User: How can a binder cover exposed hydrophobic side chains while also suiting the backbone groups and arginines beside them? That is the problem at this site on the N-terminal domain of pig insulin-like growth factor-binding protein 2.

The target: VLFRCPPCTPESLAACRPPPAAPPSAGAGPAGDSRAPCELVREPGCGCCSVCARLEGERCGVYTPRCAQGLRCYPHPGSELPLQALVLGEGTCEKR

The starting minibinder, 82 residues long: GLSIEYMKLERDEKNNTTRVFMKLIKDGREIYMYIEMKRKGGLIKIYFDIETEERNIIESVTVPDDRKITMQGLVRTVIDYL

A model of the two together, with the target as the first chain:
Amino acid sequence: VLFRCPPCTPESLAACRPPPAAPPSAGAGPAGDSRAPCELVREPGCGCCSVCARLEGERCGVYTPRCAQGLRCYPHPGSELPLQALVLGEGTCEKR
Amino acid sequence: GLSIEYMKLERDEKNNTTRVFMKLIKDGREIYMYIEMKRKGGLIKIYFDIETEERNIIESVTVPDDRKITMQGLVRTVIDYL
């Protein structure tokens, strides 16, 4: 089924750029313990690499990284073309 | 609660077109969804026909094929929105 991503290989994982995590991107994650850089999620589109999840208030859509846990990507509530907005990356990560 | 009651997925390799028709239940609400995605000439043409109890949504959008758009991403994003 096209809705299941193929498994990642060691070769594809080795080709990933490391996420911005070390010194300059370190920040307190929601867990708050230390230098968690961000919540890591898989690239959109069945990619194998990790990227930072989008945070509350940030733009999002079909091709952008997923919103962080607890958030979902919504178009502007009054949008006349909500699905077009999401395809164009014009949504916003929000709690519901 | 999300369940997929029915899904039909078709791939037309000759025309580089993927189609999905789904019936699903989200939080007790029925959703019927048809999405078609065609890649041609460096563009992606996407067609949505979504029916729910509260509204029907029909949209077309064309974007450059320089984004990582997949049918999985389209379906997930629509479900999350609804």

Model: The binder begins with its strands against target Phe3, Leu83 and Val87, and its helix against target Phe3, Val62 and Leu86. All structures and binding effects here come from computation, not measurement. Each variant is compared with the parent sequence, the best design so far.

User: What's the verdict on binder valine 20 to alanine, arginine 76 to glutamate and aspartate 80 to glutamate?

Model: Indifferent: no real change is predicted, so the parent sequence stays. Glu76 removes a positive charge near target Arg66, while Ala20 loses contact with target Phe3. The effects may cancel.

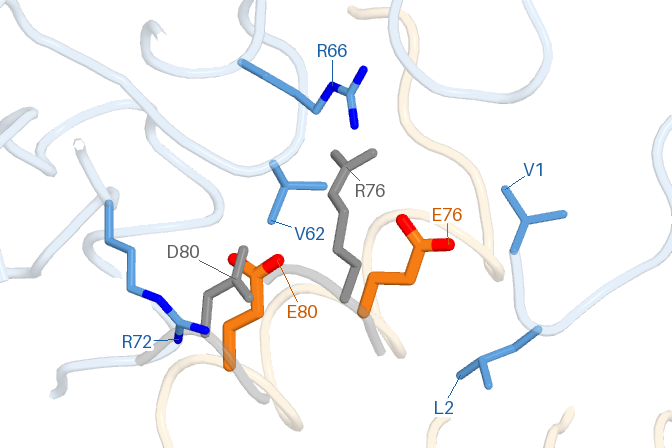
Arginine 76 to glutamate and aspartate 80 to glutamate near target Arg66 and Arg72, with old side chains gray, new ones orange and target residues blue. Each close-up shows one of several predicted models, with close polar atoms joined by dashes; a bond that most other predictions lack is treated as absent in the text.

User: Are arginine 67 to phenylalanine and glutamine 72 to aspartate likely to strengthen binding?

Model: Yes, slightly, in the prediction, and both carry forward. The positions still touch target Tyr63 and Phe3, respectively. A phenyl ring may suit that tyrosine better, though neither replacement is tested alone.

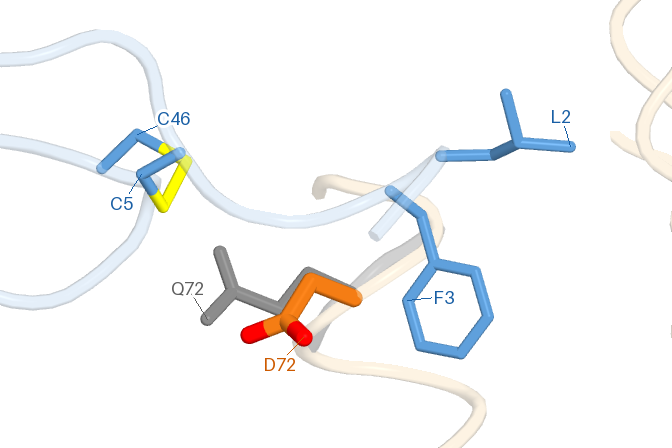
Glutamine 72 to aspartate near target Leu2 and Phe3.

User: Weaker or stronger: the binder with glycine 73 to arginine?

Model: Stronger, as modelled, and it joins the parent sequence. The helix glycine hardly reaches target Val62. Arginine lies against target Val62 and Arg66 and hydrogen-bonds to the backbone of Gly61 and Thr64, probably anchoring the helix to that loop.

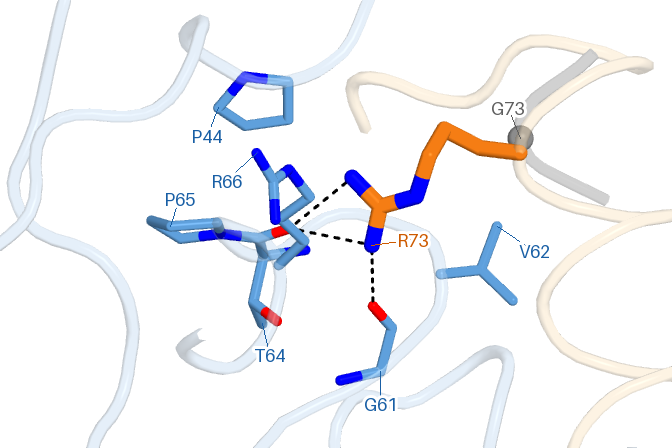
Glycine 73 to arginine near target Gly61, Val62, Thr64 and Arg66.

User: What's the verdict on phenylalanine 48 to valine, arginine 76 to tyrosine and aspartate 80 to tyrosine?

Model: Unfavorable: much weaker predicted binding. In the parent sequence, Phe48 covers target Leu83 and Val87, and Asp80 forms a salt bridge with target Arg72. Losing these may matter, but the variant cannot be placed reliably.

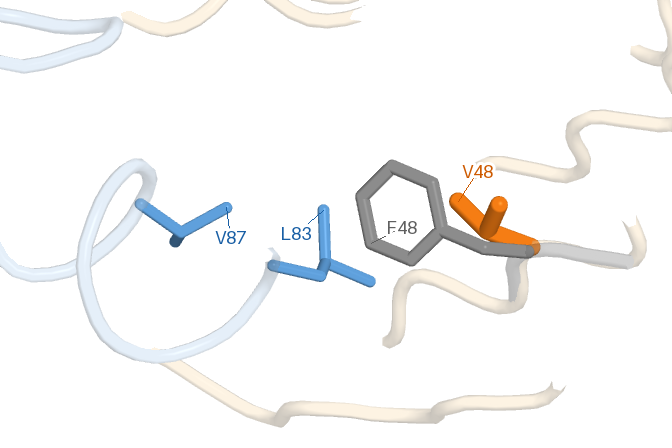
Phenylalanine 48 to valine with target Leu83 and Val87.

User: Are glutamate 59 to tyrosine and arginine 73 to isoleucine likely to help?

Model: No, binding is expected to weaken greatly. Tyr59 retains the strand's hydrogen bonds to the backbone of target Leu83 and Gln84. Ile73 cannot make arginine's side-chain hydrogen bonds, a plausible cause that this pair does not isolate.

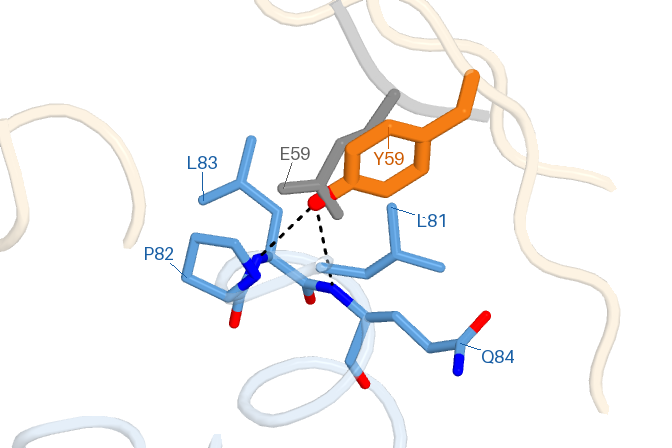
Glutamate 59 to tyrosine near target Leu81, Leu83 and Gln84.

User: Weaker or stronger with phenylalanine 48 to methionine?

Model: Neither, by prediction, so Phe48 stays. Methionine keeps target Leu83 but loses Val87, suggesting that this strand position tolerates another large hydrophobic side chain.

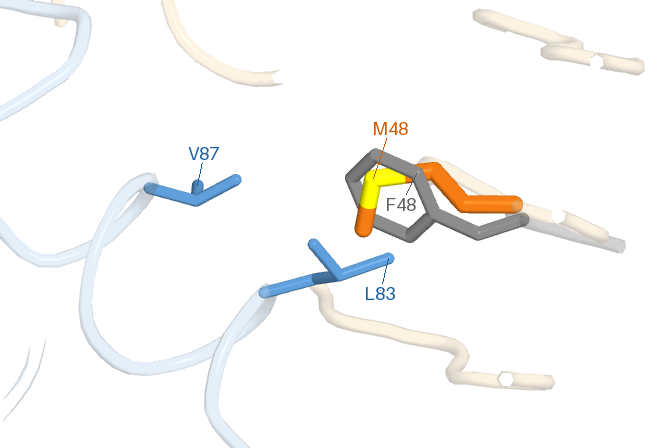
Phenylalanine 48 to methionine near target Leu83 and Val87.

User: What's the verdict on arginine 11 to tyrosine and lysine 68 to asparagine?

Model: Indifferent: computed binding is similar, and neither is kept. Tyr11 gains target Leu2, and Asn68 adds a hydrogen bond to the backbone of target Pro44, which lysine only touches. Extra contacts need not improve a design.

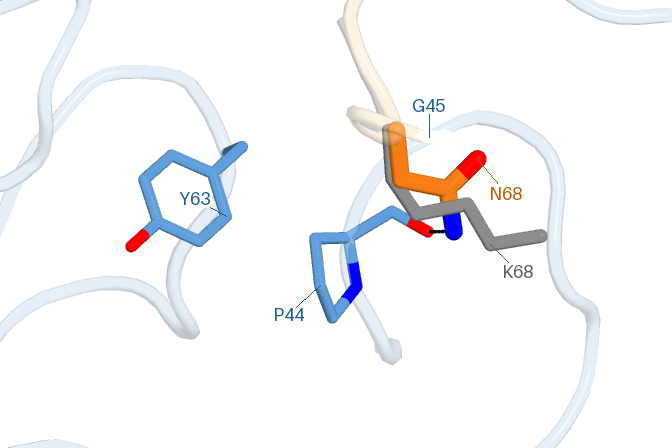
Lysine 68 to asparagine near target Pro44 and Gly45.

User: Are aspartate 72 to leucine and threonine 77 to methionine likely to strengthen binding?

Model: No, they are predicted to be neutral and are left out. Met77 adds target Gly61 to Val62 and Leu86, while Leu72 finds no lasting partner. The binder shifts and trades strand contacts around target Leu83 and Val87, perhaps offsetting any gain.

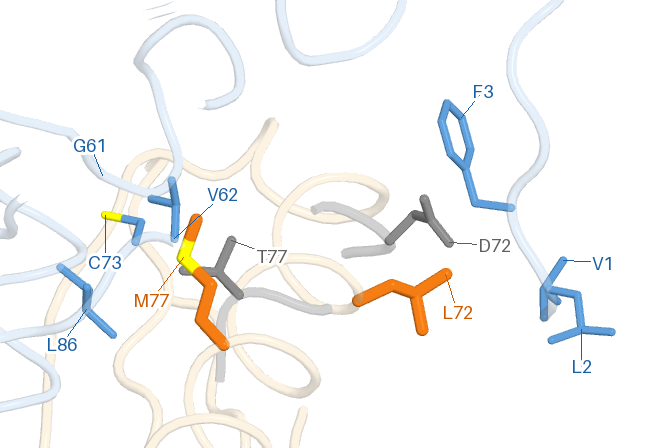
Threonine 77 to methionine and aspartate 72 to leucine with target Phe3, Gly61, Val62 and Leu86.

User: Weaker or stronger with phenylalanine 67 to lysine?

Model: Weaker, as modelled. From its loop, Phe67 touches target Tyr63 and Leu88, whereas lysine keeps only Tyr63. A flexible, charged chain probably covers this patch less well.

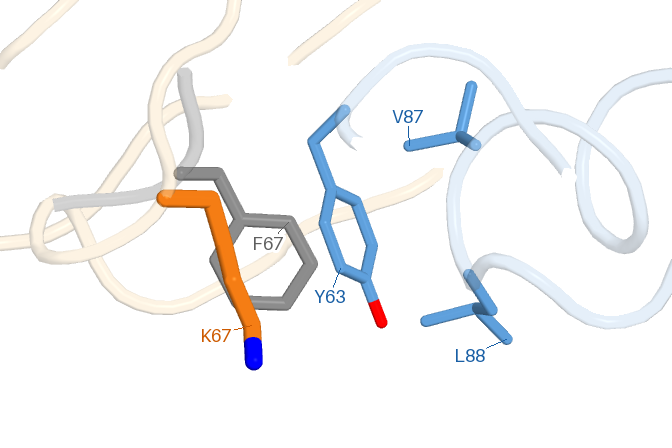
Phenylalanine 67 to lysine near target Tyr63 and Leu88.

User: What's the verdict on phenylalanine 67 to proline, aspartate 72 to glutamine and arginine 73 to serine?

Model: Unfavorable: weaker predicted binding. Gln72 regains target Phe3, but Pro67 loses Tyr63 and Leu88, and Ser73 bonds to the target backbone at Val62 instead of Gly61 and Thr64. Either loss could contribute.

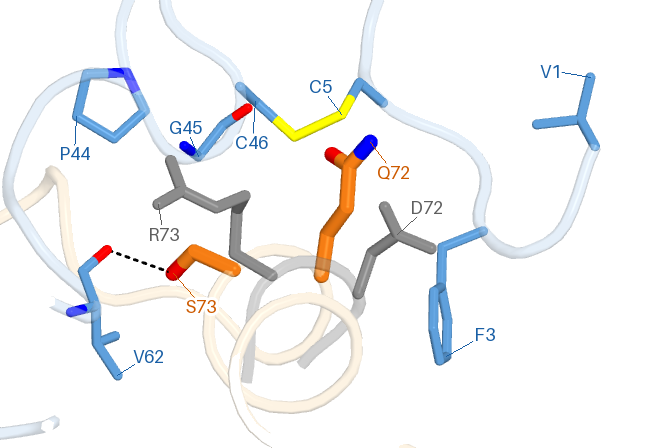
Arginine 73 to serine and aspartate 72 to glutamine near target Phe3 and Val62.

User: Are lysine 38 to arginine, aspartate 66 to threonine and phenylalanine 67 to arginine likely to help?

Model: No, weaker binding is expected. Positions 38 and 66 stay off the target. Arg67 keeps target Tyr63 but loses Leu88, echoing lysine there.

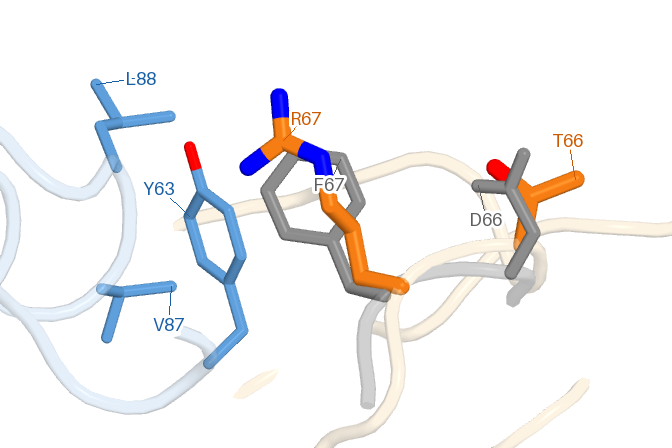
Phenylalanine 67 to arginine and aspartate 66 to threonine with target Tyr63 and Leu88.

User: Weaker or stronger with phenylalanine 67 to isoleucine?

Model: Weaker, by prediction. Isoleucine also reaches target Tyr63 without Leu88. Hydrophobicity alone seems insufficient, so the ring's size or flatness may matter.

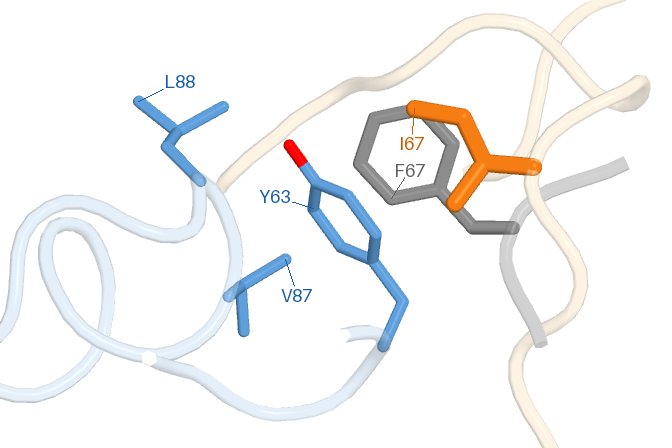
Phenylalanine 67 to isoleucine near target Tyr63 and Leu88.

User: What's the verdict on lysine 68 to leucine, arginine 73 to valine and tyrosine 81 to lysine?

Model: Unfavorable: far weaker predicted binding, with a placement too uncertain to read contacts from. The variant gives up both Arg73's hydrogen-bonding group and the ring covering target Pro75, Pro82, Leu83 and Leu86, and both may be costly.

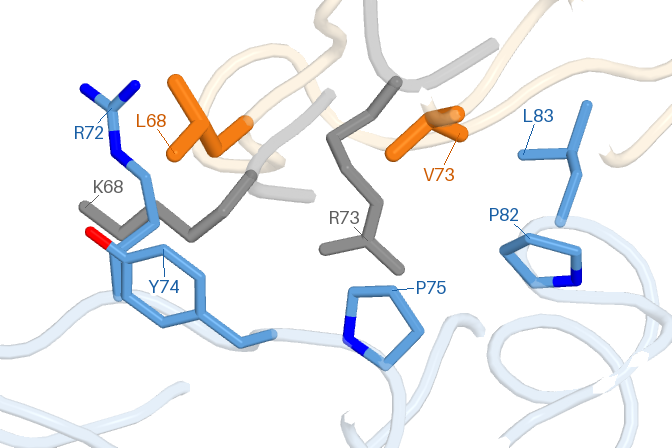
Arginine 73 to valine and lysine 68 to leucine, with the old binder overlaid on the new pose and target Arg72, Tyr74 and Leu83 drawn.

User: Are lysine 68 to phenylalanine and isoleucine 69 to tryptophan likely to strengthen binding?

Model: No, they are predicted to weaken it. Position 68 moves from target Pro44 to Gly45 and Cys46, and position 69 from target Val62 to Tyr63 and Val87. The bulk may displace neighbors, since Phe67 loses target Tyr63 and Arg73 its bond to target Gly61.

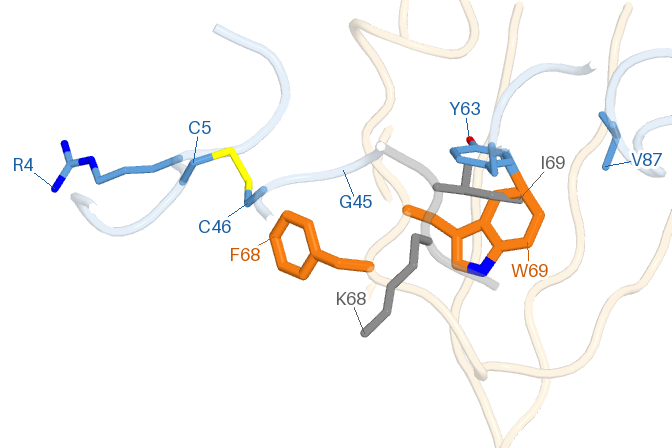
Lysine 68 to phenylalanine and isoleucine 69 to tryptophan near target Gly45, Cys46, Tyr63 and Val87, with the old binder overlaid on the new pose.

User: Weaker or stronger with glutamate 51 to lysine, isoleucine 57 to tyrosine and tyrosine 81 to tryptophan?

Model: Stronger, as computed, and all three enter the parent sequence. On a strand, Tyr57 adds target Pro82 to Leu83. On the helix, Trp81 keeps tyrosine's partners and adds target Tyr74. Lys51 makes no lasting contact, so broader aromatic coverage is the likely reason, though no replacement is isolated.

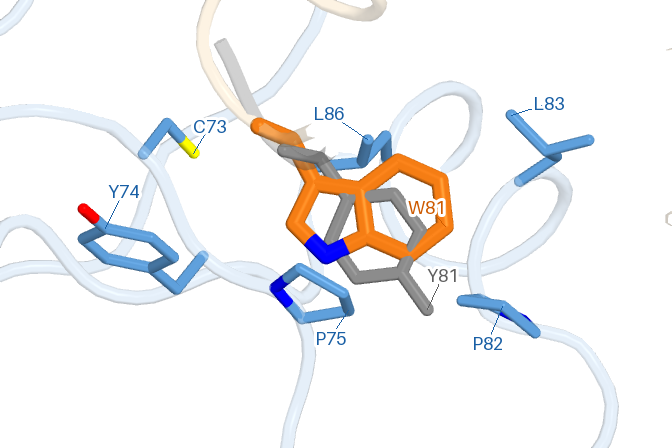
Tyrosine 81 to tryptophan near target Tyr74, Pro75, Pro82, Leu83 and Leu86.

User: What's the verdict on aspartate 72 to tyrosine?

Model: Unfavorable: weaker modelled binding. Aspartate only grazes target Phe3, while tyrosine rests against Leu2 and Phe3. However, Arg73 loses target Arg66 and Trp81 loses target Tyr74, which may outweigh that gain.

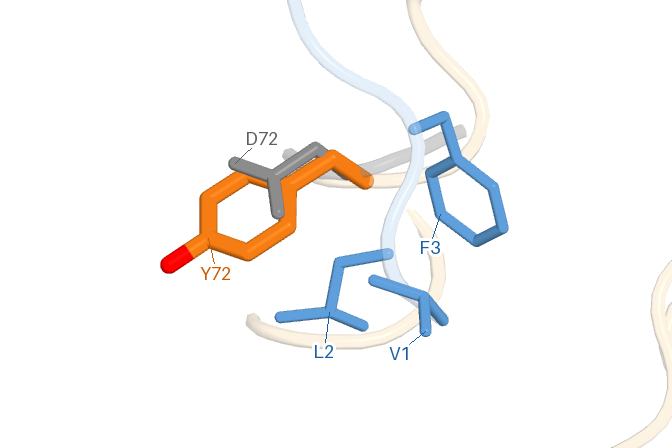
Aspartate 72 to tyrosine near target Leu2 and Phe3.

User: Are leucine 9 to isoleucine and arginine 73 to alanine likely to help?

Model: No, the prediction is weaker binding. Ile9 keeps target Leu2 and Phe3. Ala73 loses the hydrogen bonds and scarcely reaches target Val62, making it the likelier cause.

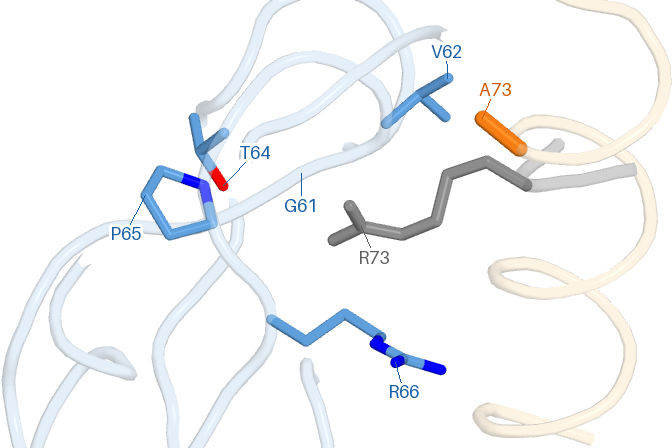
Arginine 73 to alanine near target Gly61, Val62 and Thr64.

User: Weaker or stronger with arginine 11 to tyrosine, glutamate 36 to lysine and lysine 68 to asparagine?

Model: Weaker, as modelled. None holds a target contact, and the binder loop loses target Pro44, Gly45 and Val62. Tyr11 with Asn68 is neutral in the earlier parent sequence, and the contacts do not settle whether Lys36 or the changed background makes the difference.

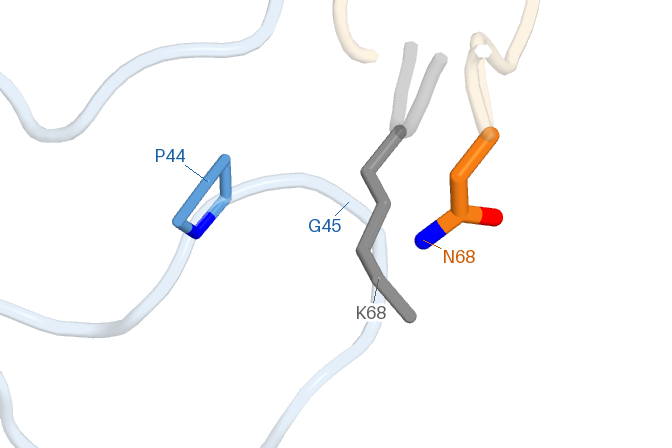
Lysine 68 to asparagine with target Pro44 and Gly45.

User: Which design comes out best, and what does this target want?

Model: The best carries Lys51, Tyr57, Phe67, Asp72, Arg73 and Trp81: GLSIEYMKLERDEKNNTTRVFMKLIKDGREIYMYIEMKRKGGLIKIYFDIKTEERNYIESVTVPDDFKITMDRLVRTVIDWL

Its predicted binding is far better than the starting design's, with moderate confidence in the interface.

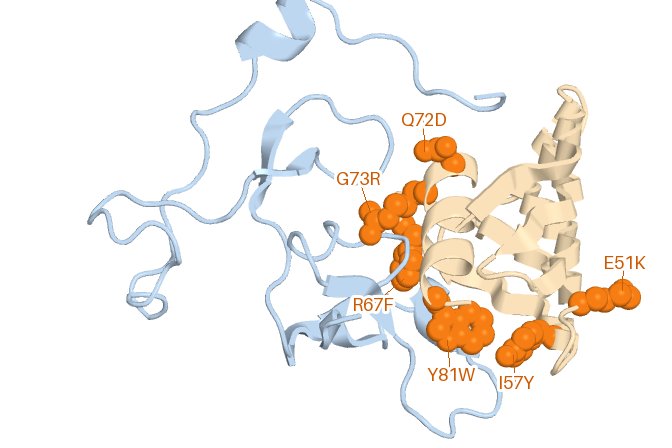
The final complex, with the target pale blue, the binder pale orange and side chains changed from the start as orange spheres.

The predictions favor a long hydrogen-bond donor, arginine, at binder position 73, reaching the target backbone at Gly61 and Thr64. They favor phenylalanine at 67 against target Tyr63, and large aromatics at 57 and 81, tested together, around target Pro82 and Leu83. Position 48 accepts phenylalanine or methionine against that leucine, while binder Glu59 bonds to the target backbone there.

They disfavor short or purely hydrophobic side chains at 73, charged or aliphatic ones at 67, paired bulky rings at 68 and 69, and tyrosine at 72. Extra contact with target Leu2 and Phe3 brings no consistent predicted benefit.